The starting design was a 125-residue nanobody set against a dinitrogenase iron-molybdenum cofactor biosynthesis domain-containing protein from Paenibacillus. Every structure here was predicted, and every binding outcome was inferred from those structures rather than measured.

The target sequence, possibly one domain of the full protein: MKVAVGSSDGFNVNQHFGRSDRFLIYEVDDEGFYSQTGIREIGNPASSQGHEQSRLEAVAEALADCSYVLVSQIGHGATAVLHNVGITALAVEAPIEKALNRLISFLHSGRGAILQ

The starting nanobody: QVQLVETGGGLVQTGGSLRLSCKASGRTFRIILMGWFRQAPGKERDFVAKIDLVFGSTTYADSVKGRFTISRDNASNMVYLLMNNLKPEDTAVYYCAAANFASNGEIREEDVDYWGQGTQVTVSS

Residues are numbered sequentially along each chain, with no antibody numbering scheme. The nanobody sat across two patches. On the first, which was largely hydrophobic, its CDR1 residue I32 lay against target F106. From CDR2, V54 touched target L90, L103 and F106, while F55 nestled among target L90, V92, A99 and R102.

CDR3 covered the second, more polar patch. Binder N100 and F101 rested on the target helix carrying T79 and H83, binder S103, R108 and D111 gathered around target H76, and binder N104 hydrogen-bonded to the backbone of target I74. This design was the first reference, meaning the best design so far, from which each mutant was made and against which it was judged.

As a result of F29S, A102I and G105R, predicted affinity decreased. Binder F29 had made a backbone hydrogen bond to target G112, A102 had only grazed target T79 and A89, and G105 had no steady partner. The mutant could not be placed reliably on the target, so there were no new contacts to read. Enlarging two small CDR3 residues may have crowded the loop.

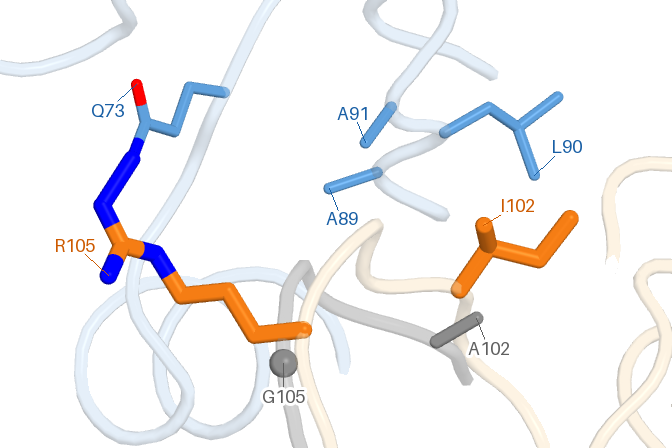
The A102I and G105R swaps near target Q73, A89, L90 and A91, with old side chains in gray, new ones in orange and target residues in blue. In every panel, a dashed line is a polar contact in that particular model; the description keeps to bonds found in a majority of the models.

The S103A, N104R and D111G mutant looked like a step backward in predicted binding. It altered two binder residues that had leaned on target H76, along with the asparagine that had met target Q73 and I74. No dependable binding pose emerged. The loop may have needed some of these polar side chains, but simultaneous swaps could not show which.

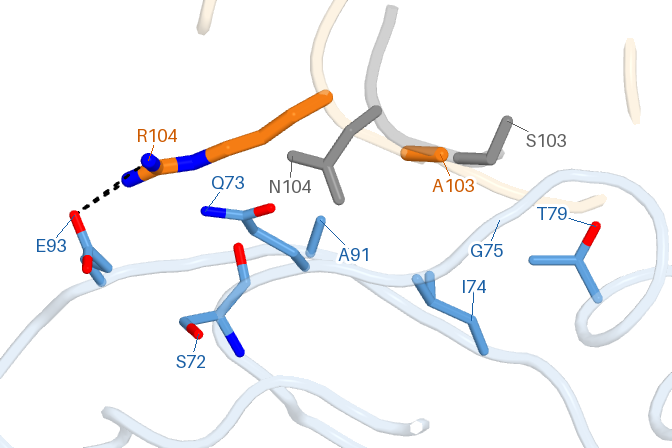
The N104R and S103A swaps beside target S72, Q73, I74 and T79.

In this binder, I32V greatly boosted predicted binding. Isoleucine had touched only target F106, whereas valine also reached target T88 and L90. Binder L53 came against target F106, and binder A102 formed backbone hydrogen bonds with target A89 and A91, much as one strand pairs with another. Some contacts were given up, including the hydrogen bonds from binder F29 to target G112 and from binder R108 to target H76.

Valine keeps the branched, hydrophobic character of isoleucine with one carbon fewer. A reasonable inference is that the smaller side chain let the nanobody settle closer to the target strand. This mutant became the reference.

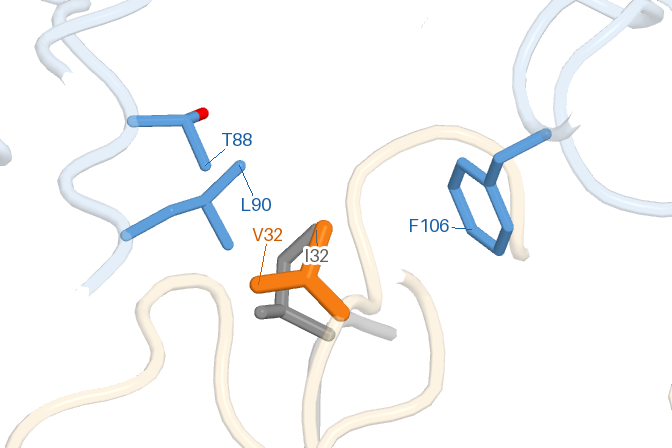
The I32V swap with target T88, L90 and F106.

With M34Y and S103F, modelled affinity fell sharply. Binder M34 had scarcely reached target R111, while S103 had fitted against target I74 and hydrogen-bonded to target H76. Phenylalanine is far bulkier than serine and lacks its hydroxyl, so it may have suited that spot poorly. The mutant had no trustworthy pose, however, and the tyrosine could also have been responsible.

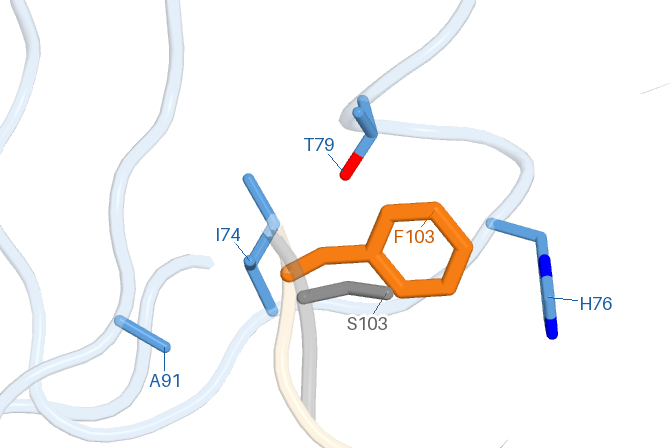
The S103F swap among target I74, H76, T79 and A91.

The V32I and N104D mutant looked like a long step backward in the predictions. Back at binder position 32, isoleucine again touched only target F106, and the backbone bond between binder A102 and target A89 disappeared. Binder D104 kept the asparagine's contacts with target Q73 and I74, though not with S72. The pattern supported a preference for valine at 32, although the new negative charge may have added to the cost.

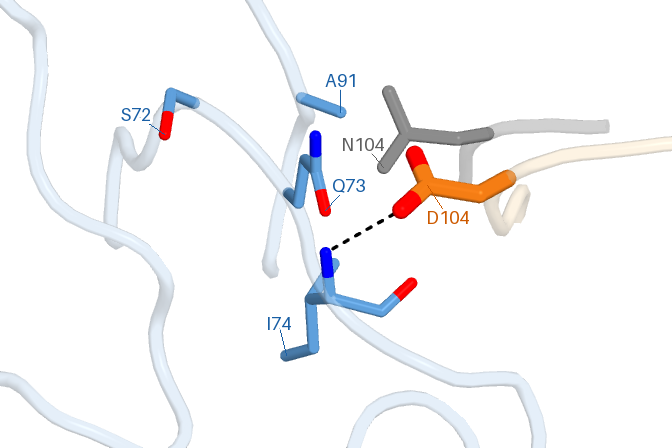
The N104D swap next to target S72, Q73, I74 and A91.

In this binder, F101P with E106D reduced predicted binding. Binder F101 had lain against target H76 and T79, and proline met T79 and H83 instead. Binder position 106 kept its backbone bond to target H76. More tellingly, binder A102 lost its pairing with target A89 and A91. Proline restricts backbone shape, so it may have pulled its neighbor out of alignment.

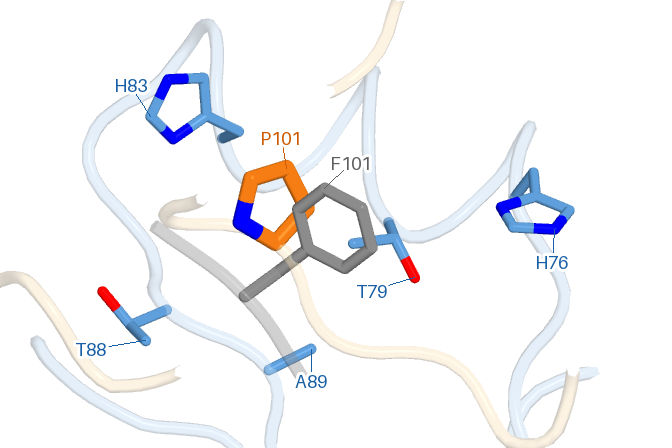
The F101P swap with target H76, T79, H83 and A89.

As a result of D52G and S103F, computed affinity dropped steeply. Glycine gave up the faint contact of binder D52 with target L90 and A91. Binder F103 lay against target H76 and T79, without the serine's hydrogen bond or its contact with target I74, and binder A102 lost its bond to target A91. Both mutants carrying F103 had fared badly, which suggested limited room there, though neither tested that swap alone.

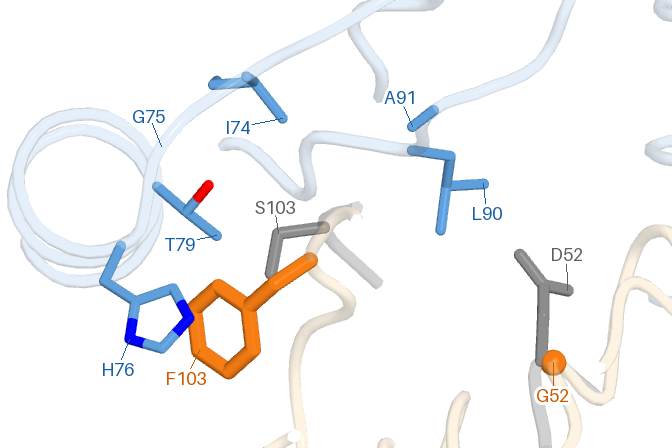
The S103F and D52G swaps near target I74, H76, T79, L90 and A91.

The S57I, G105L and D113Y mutant looked like an improvement in predicted binding. None of the old residues had held a steady contact. Now binder I57 met target V92, L105 met target H76, and Y113 met target H83. Larger aliphatic and aromatic side chains can cover exposed valines and histidine rings, and this apparently outweighed the loss of contacts from binder S103 to target I74 and from N104 to target S72. The swaps shared the credit, and all three entered the new reference.

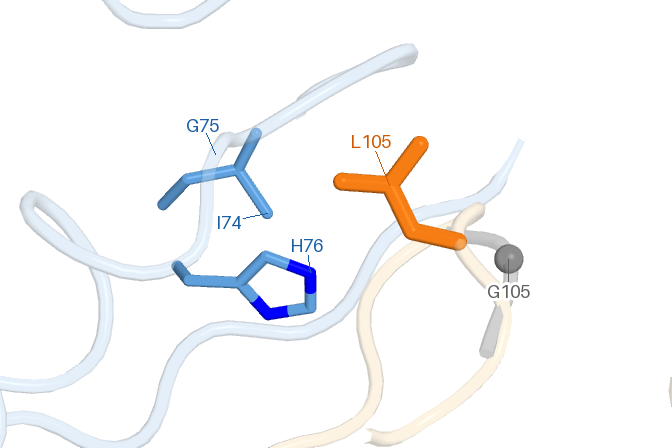
The G105L swap beside target I74, G75 and H76.

Together, A102D and R108L greatly reduced modelled binding. Binder L108 still touched target H76, as the arginine had. Binder D102 kept the backbone bond to target A89 but lost the one to A91. A carboxylate is costly to shield from water beside a nonpolar strand, which offered one explanation, though removing the arginine may also have mattered.

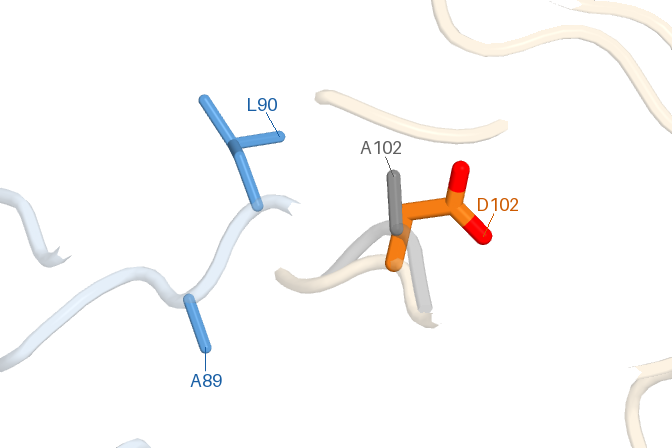
The A102D swap against target A89 and L90.

As a result of I31V and D111E, predicted affinity increased. Binder position 31 only brushed target F106 before and after. Binder E111, like the aspartate, touched and hydrogen-bonded to target H76. The clearer changes lay elsewhere: binder R108 regained its hydrogen bond to target H76 and L105 reached target G75, while binder N77 lost its bond to target R111. The longer glutamate may have let CDR3 close more comfortably around the histidine, but its effect was not separated from the valine's. Both swaps were carried into the reference.

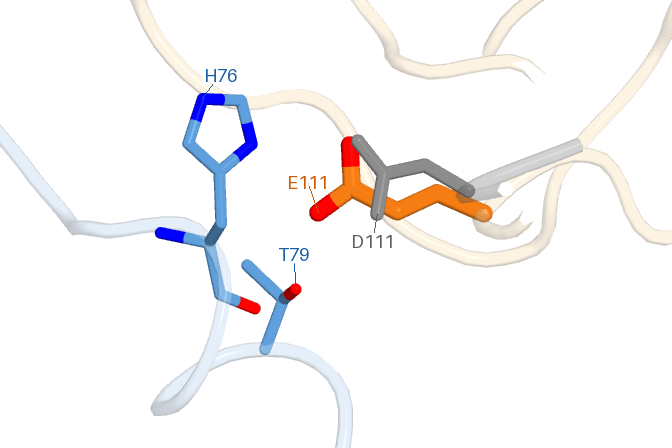
The D111E swap with target H76 and T79.

The V31I, F55A and R108K mutant looked like a major setback in the predictions, and it found no convincing position on the target. Binder F55 had filled the space among target L90, V92, A99 and R102, which alanine's methyl group could hardly do. That was a plausible cause, but the mutant also replaced an arginine bonded to target H76 and undid the valine at binder position 31.

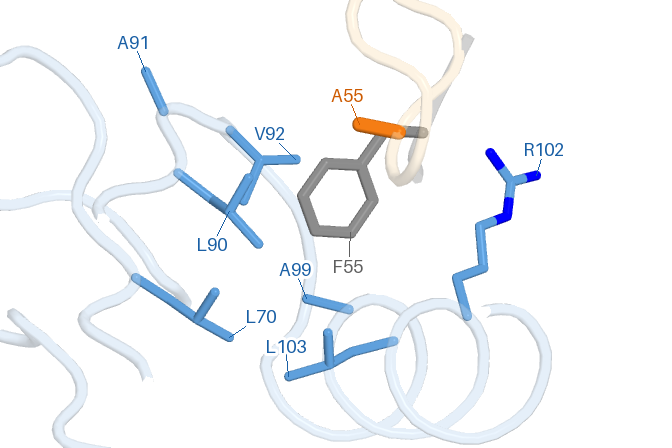
The F55A swap, laid onto the earlier design's pose, among target L90, V92, A99 and R102.

In this binder, F29L, R30E and S103G did not appreciably alter predicted binding. Binder L29 gained a contact with target G112, while E30 lost the arginine's slight touch on target G86 and T88. Binder G103, like the serine in the reference, only skimmed the target. These side chains seemed to contribute little, unless their effects cancelled, and the reference was kept.

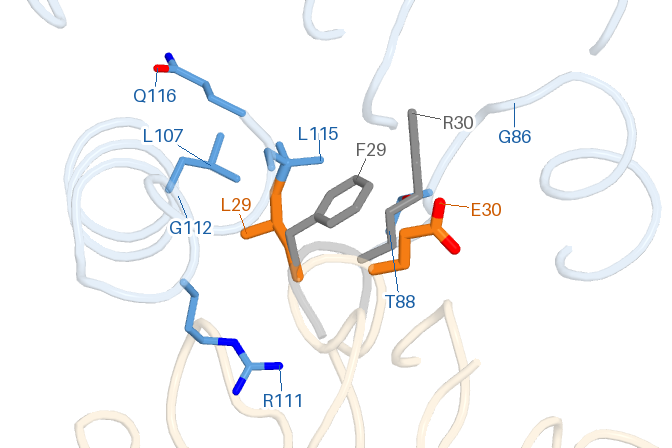
The F29L and R30E swaps near target G86, T88, R111 and G112.

With F29E and F55L, expected affinity decreased greatly. Binder E29 made new contacts with target R111 and G112. Binder L55, however, held only target V92 and R102, letting go of L90 and A99, and binder I57 came away from target V92. Hydrophobic character alone was probably insufficient at position 55, where a broad ring had spanned the pocket, although the glutamate could have shared the blame.

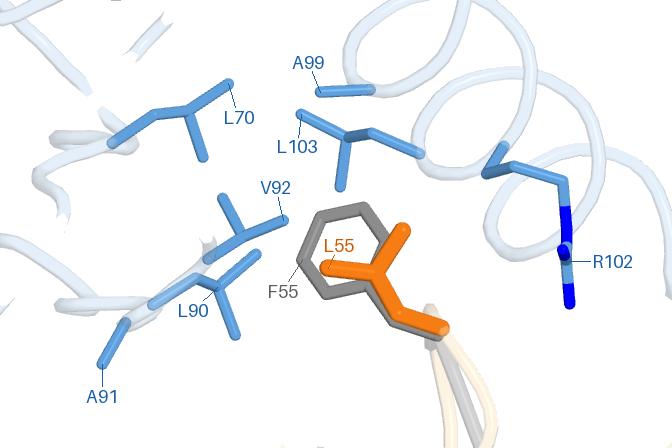
The F55L swap among target L90, V92, A99 and R102.

Honestly, the F55Y mutant looked like a wash for predicted binding. Tyrosine preserved the ring's contacts with target L90, V92, A99 and R102 and added a hydrogen bond to the backbone of A99. A hydroxyl must give up water to make such a bond, which may explain why it brought no net gain. The reference retained phenylalanine.

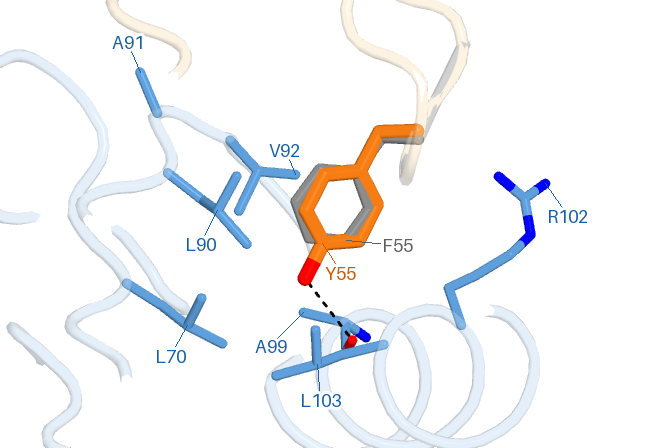
The F55Y swap among target L90, V92, A99 and R102.

In combination, D52N, L53F and F101L severely reduced computed binding. Binder D52 had been just within reach of target L90 and A91, L53 had rested on target F106, and F101 on target T79 and A89. Each swap was fairly conservative, yet the mutant could not be positioned with any certainty. Changing shapes on both patches may have spoiled the fit, but there were no contacts to confirm it.

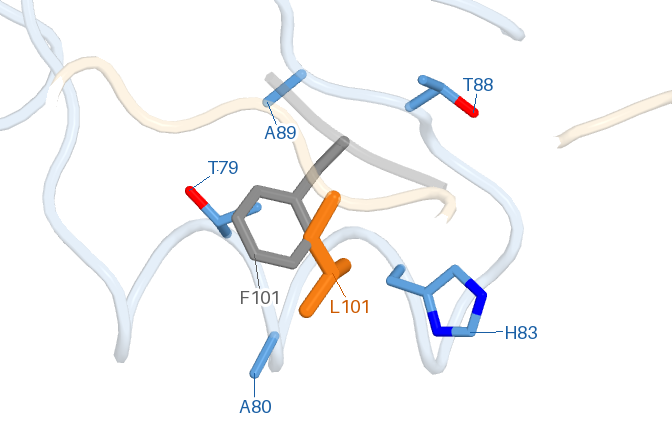
The F101L swap beside target T79, H83 and A89.

As a result of L105E and R108V, predicted affinity fell a long way. Binder E105 formed hydrogen bonds with target H76 but lost the leucine's contact with target G75. Binder V108 hardly reached the histidine to which arginine had bonded, and binder F101 slipped off target A89. The new hydrogen bonds apparently could not make up for the cover that leucine and arginine had provided.

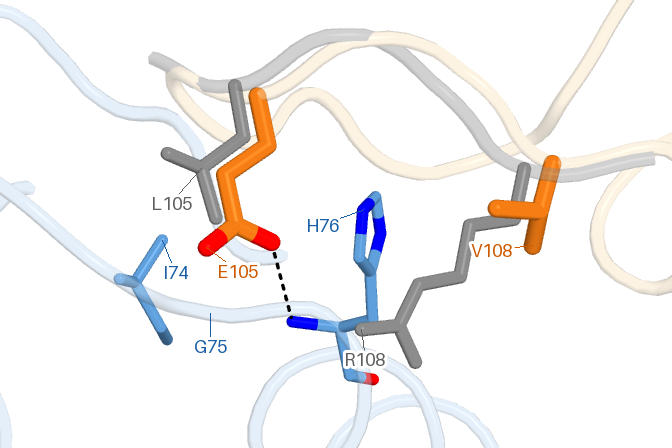
The L105E and R108V swaps around target I74, G75 and H76.

The S103G mutant looked about level with the reference in predicted binding. Serine had only grazed target I74, T79 and A91, and glycine still grazed I74 and A91. Binder L105 lost its contact with target G75 at no evident cost. Tested alone, the swap suggested that the serine side chain was dispensable in this setting, and the reference stayed unchanged.

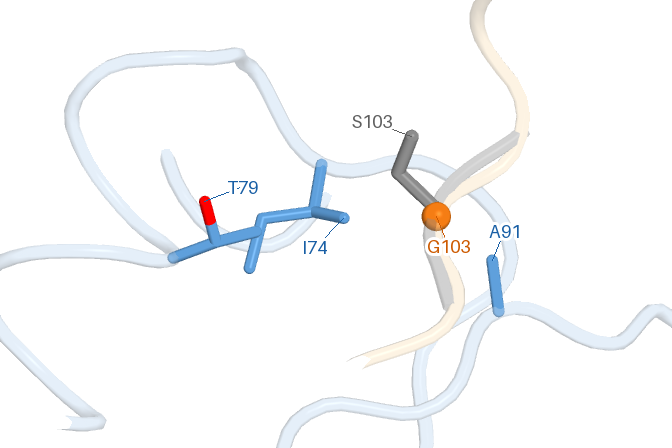
The S103G swap near target I74, T79 and A91.

The best design overall carried I31V, I32V, S57I, G105L, D111E and D113Y. It was predicted to bind far better than the start, and its interface was modelled with confidence.

Its sequence: QVQLVETGGGLVQTGGSLRLSCKASGRTFRVVLMGWFRQAPGKERDFVAKIDLVFGITTYADSVKGRFTISRDNASNMVYLLMNNLKPEDTAVYYCAAANFASNLEIREEEVYYWGQGTQVTVSS

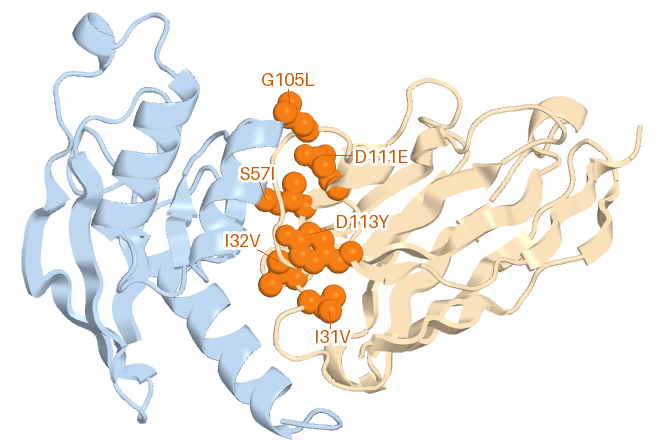
The whole final complex, with the target in pale blue, the binder in pale orange and the side chains that differ from the start as orange spheres.

On the target's hydrophobic patch around L90, V92 and F106, the predictions favored closely fitted nonpolar side chains. Valine at binder position 32 was the one gain traced to a single swap. It worked alongside binder L53, V54 and I57, and an aromatic ring at 55, where phenylalanine and tyrosine served about equally. Along the target strand, the predictions favored backbone pairing of binder A102 with target A89 and A91, flanked in the binder by F101 and a small serine or glycine at 103.

On the polar patch, the favored design surrounded target H76 with a leucine at binder position 105 and long hydrogen-bonding side chains, arginine and glutamate, at 108 and 111. Binder N104 held the backbone of target I74, while N100 and Y113 covered target H83. The warnings came mostly from combined swaps and were therefore less certain. In the binder, the predictions argued against isoleucine at 32, losing the ring at 55, proline at 101, bulk or charge at 102, a large ring at 103, and replacing the arginine at 108.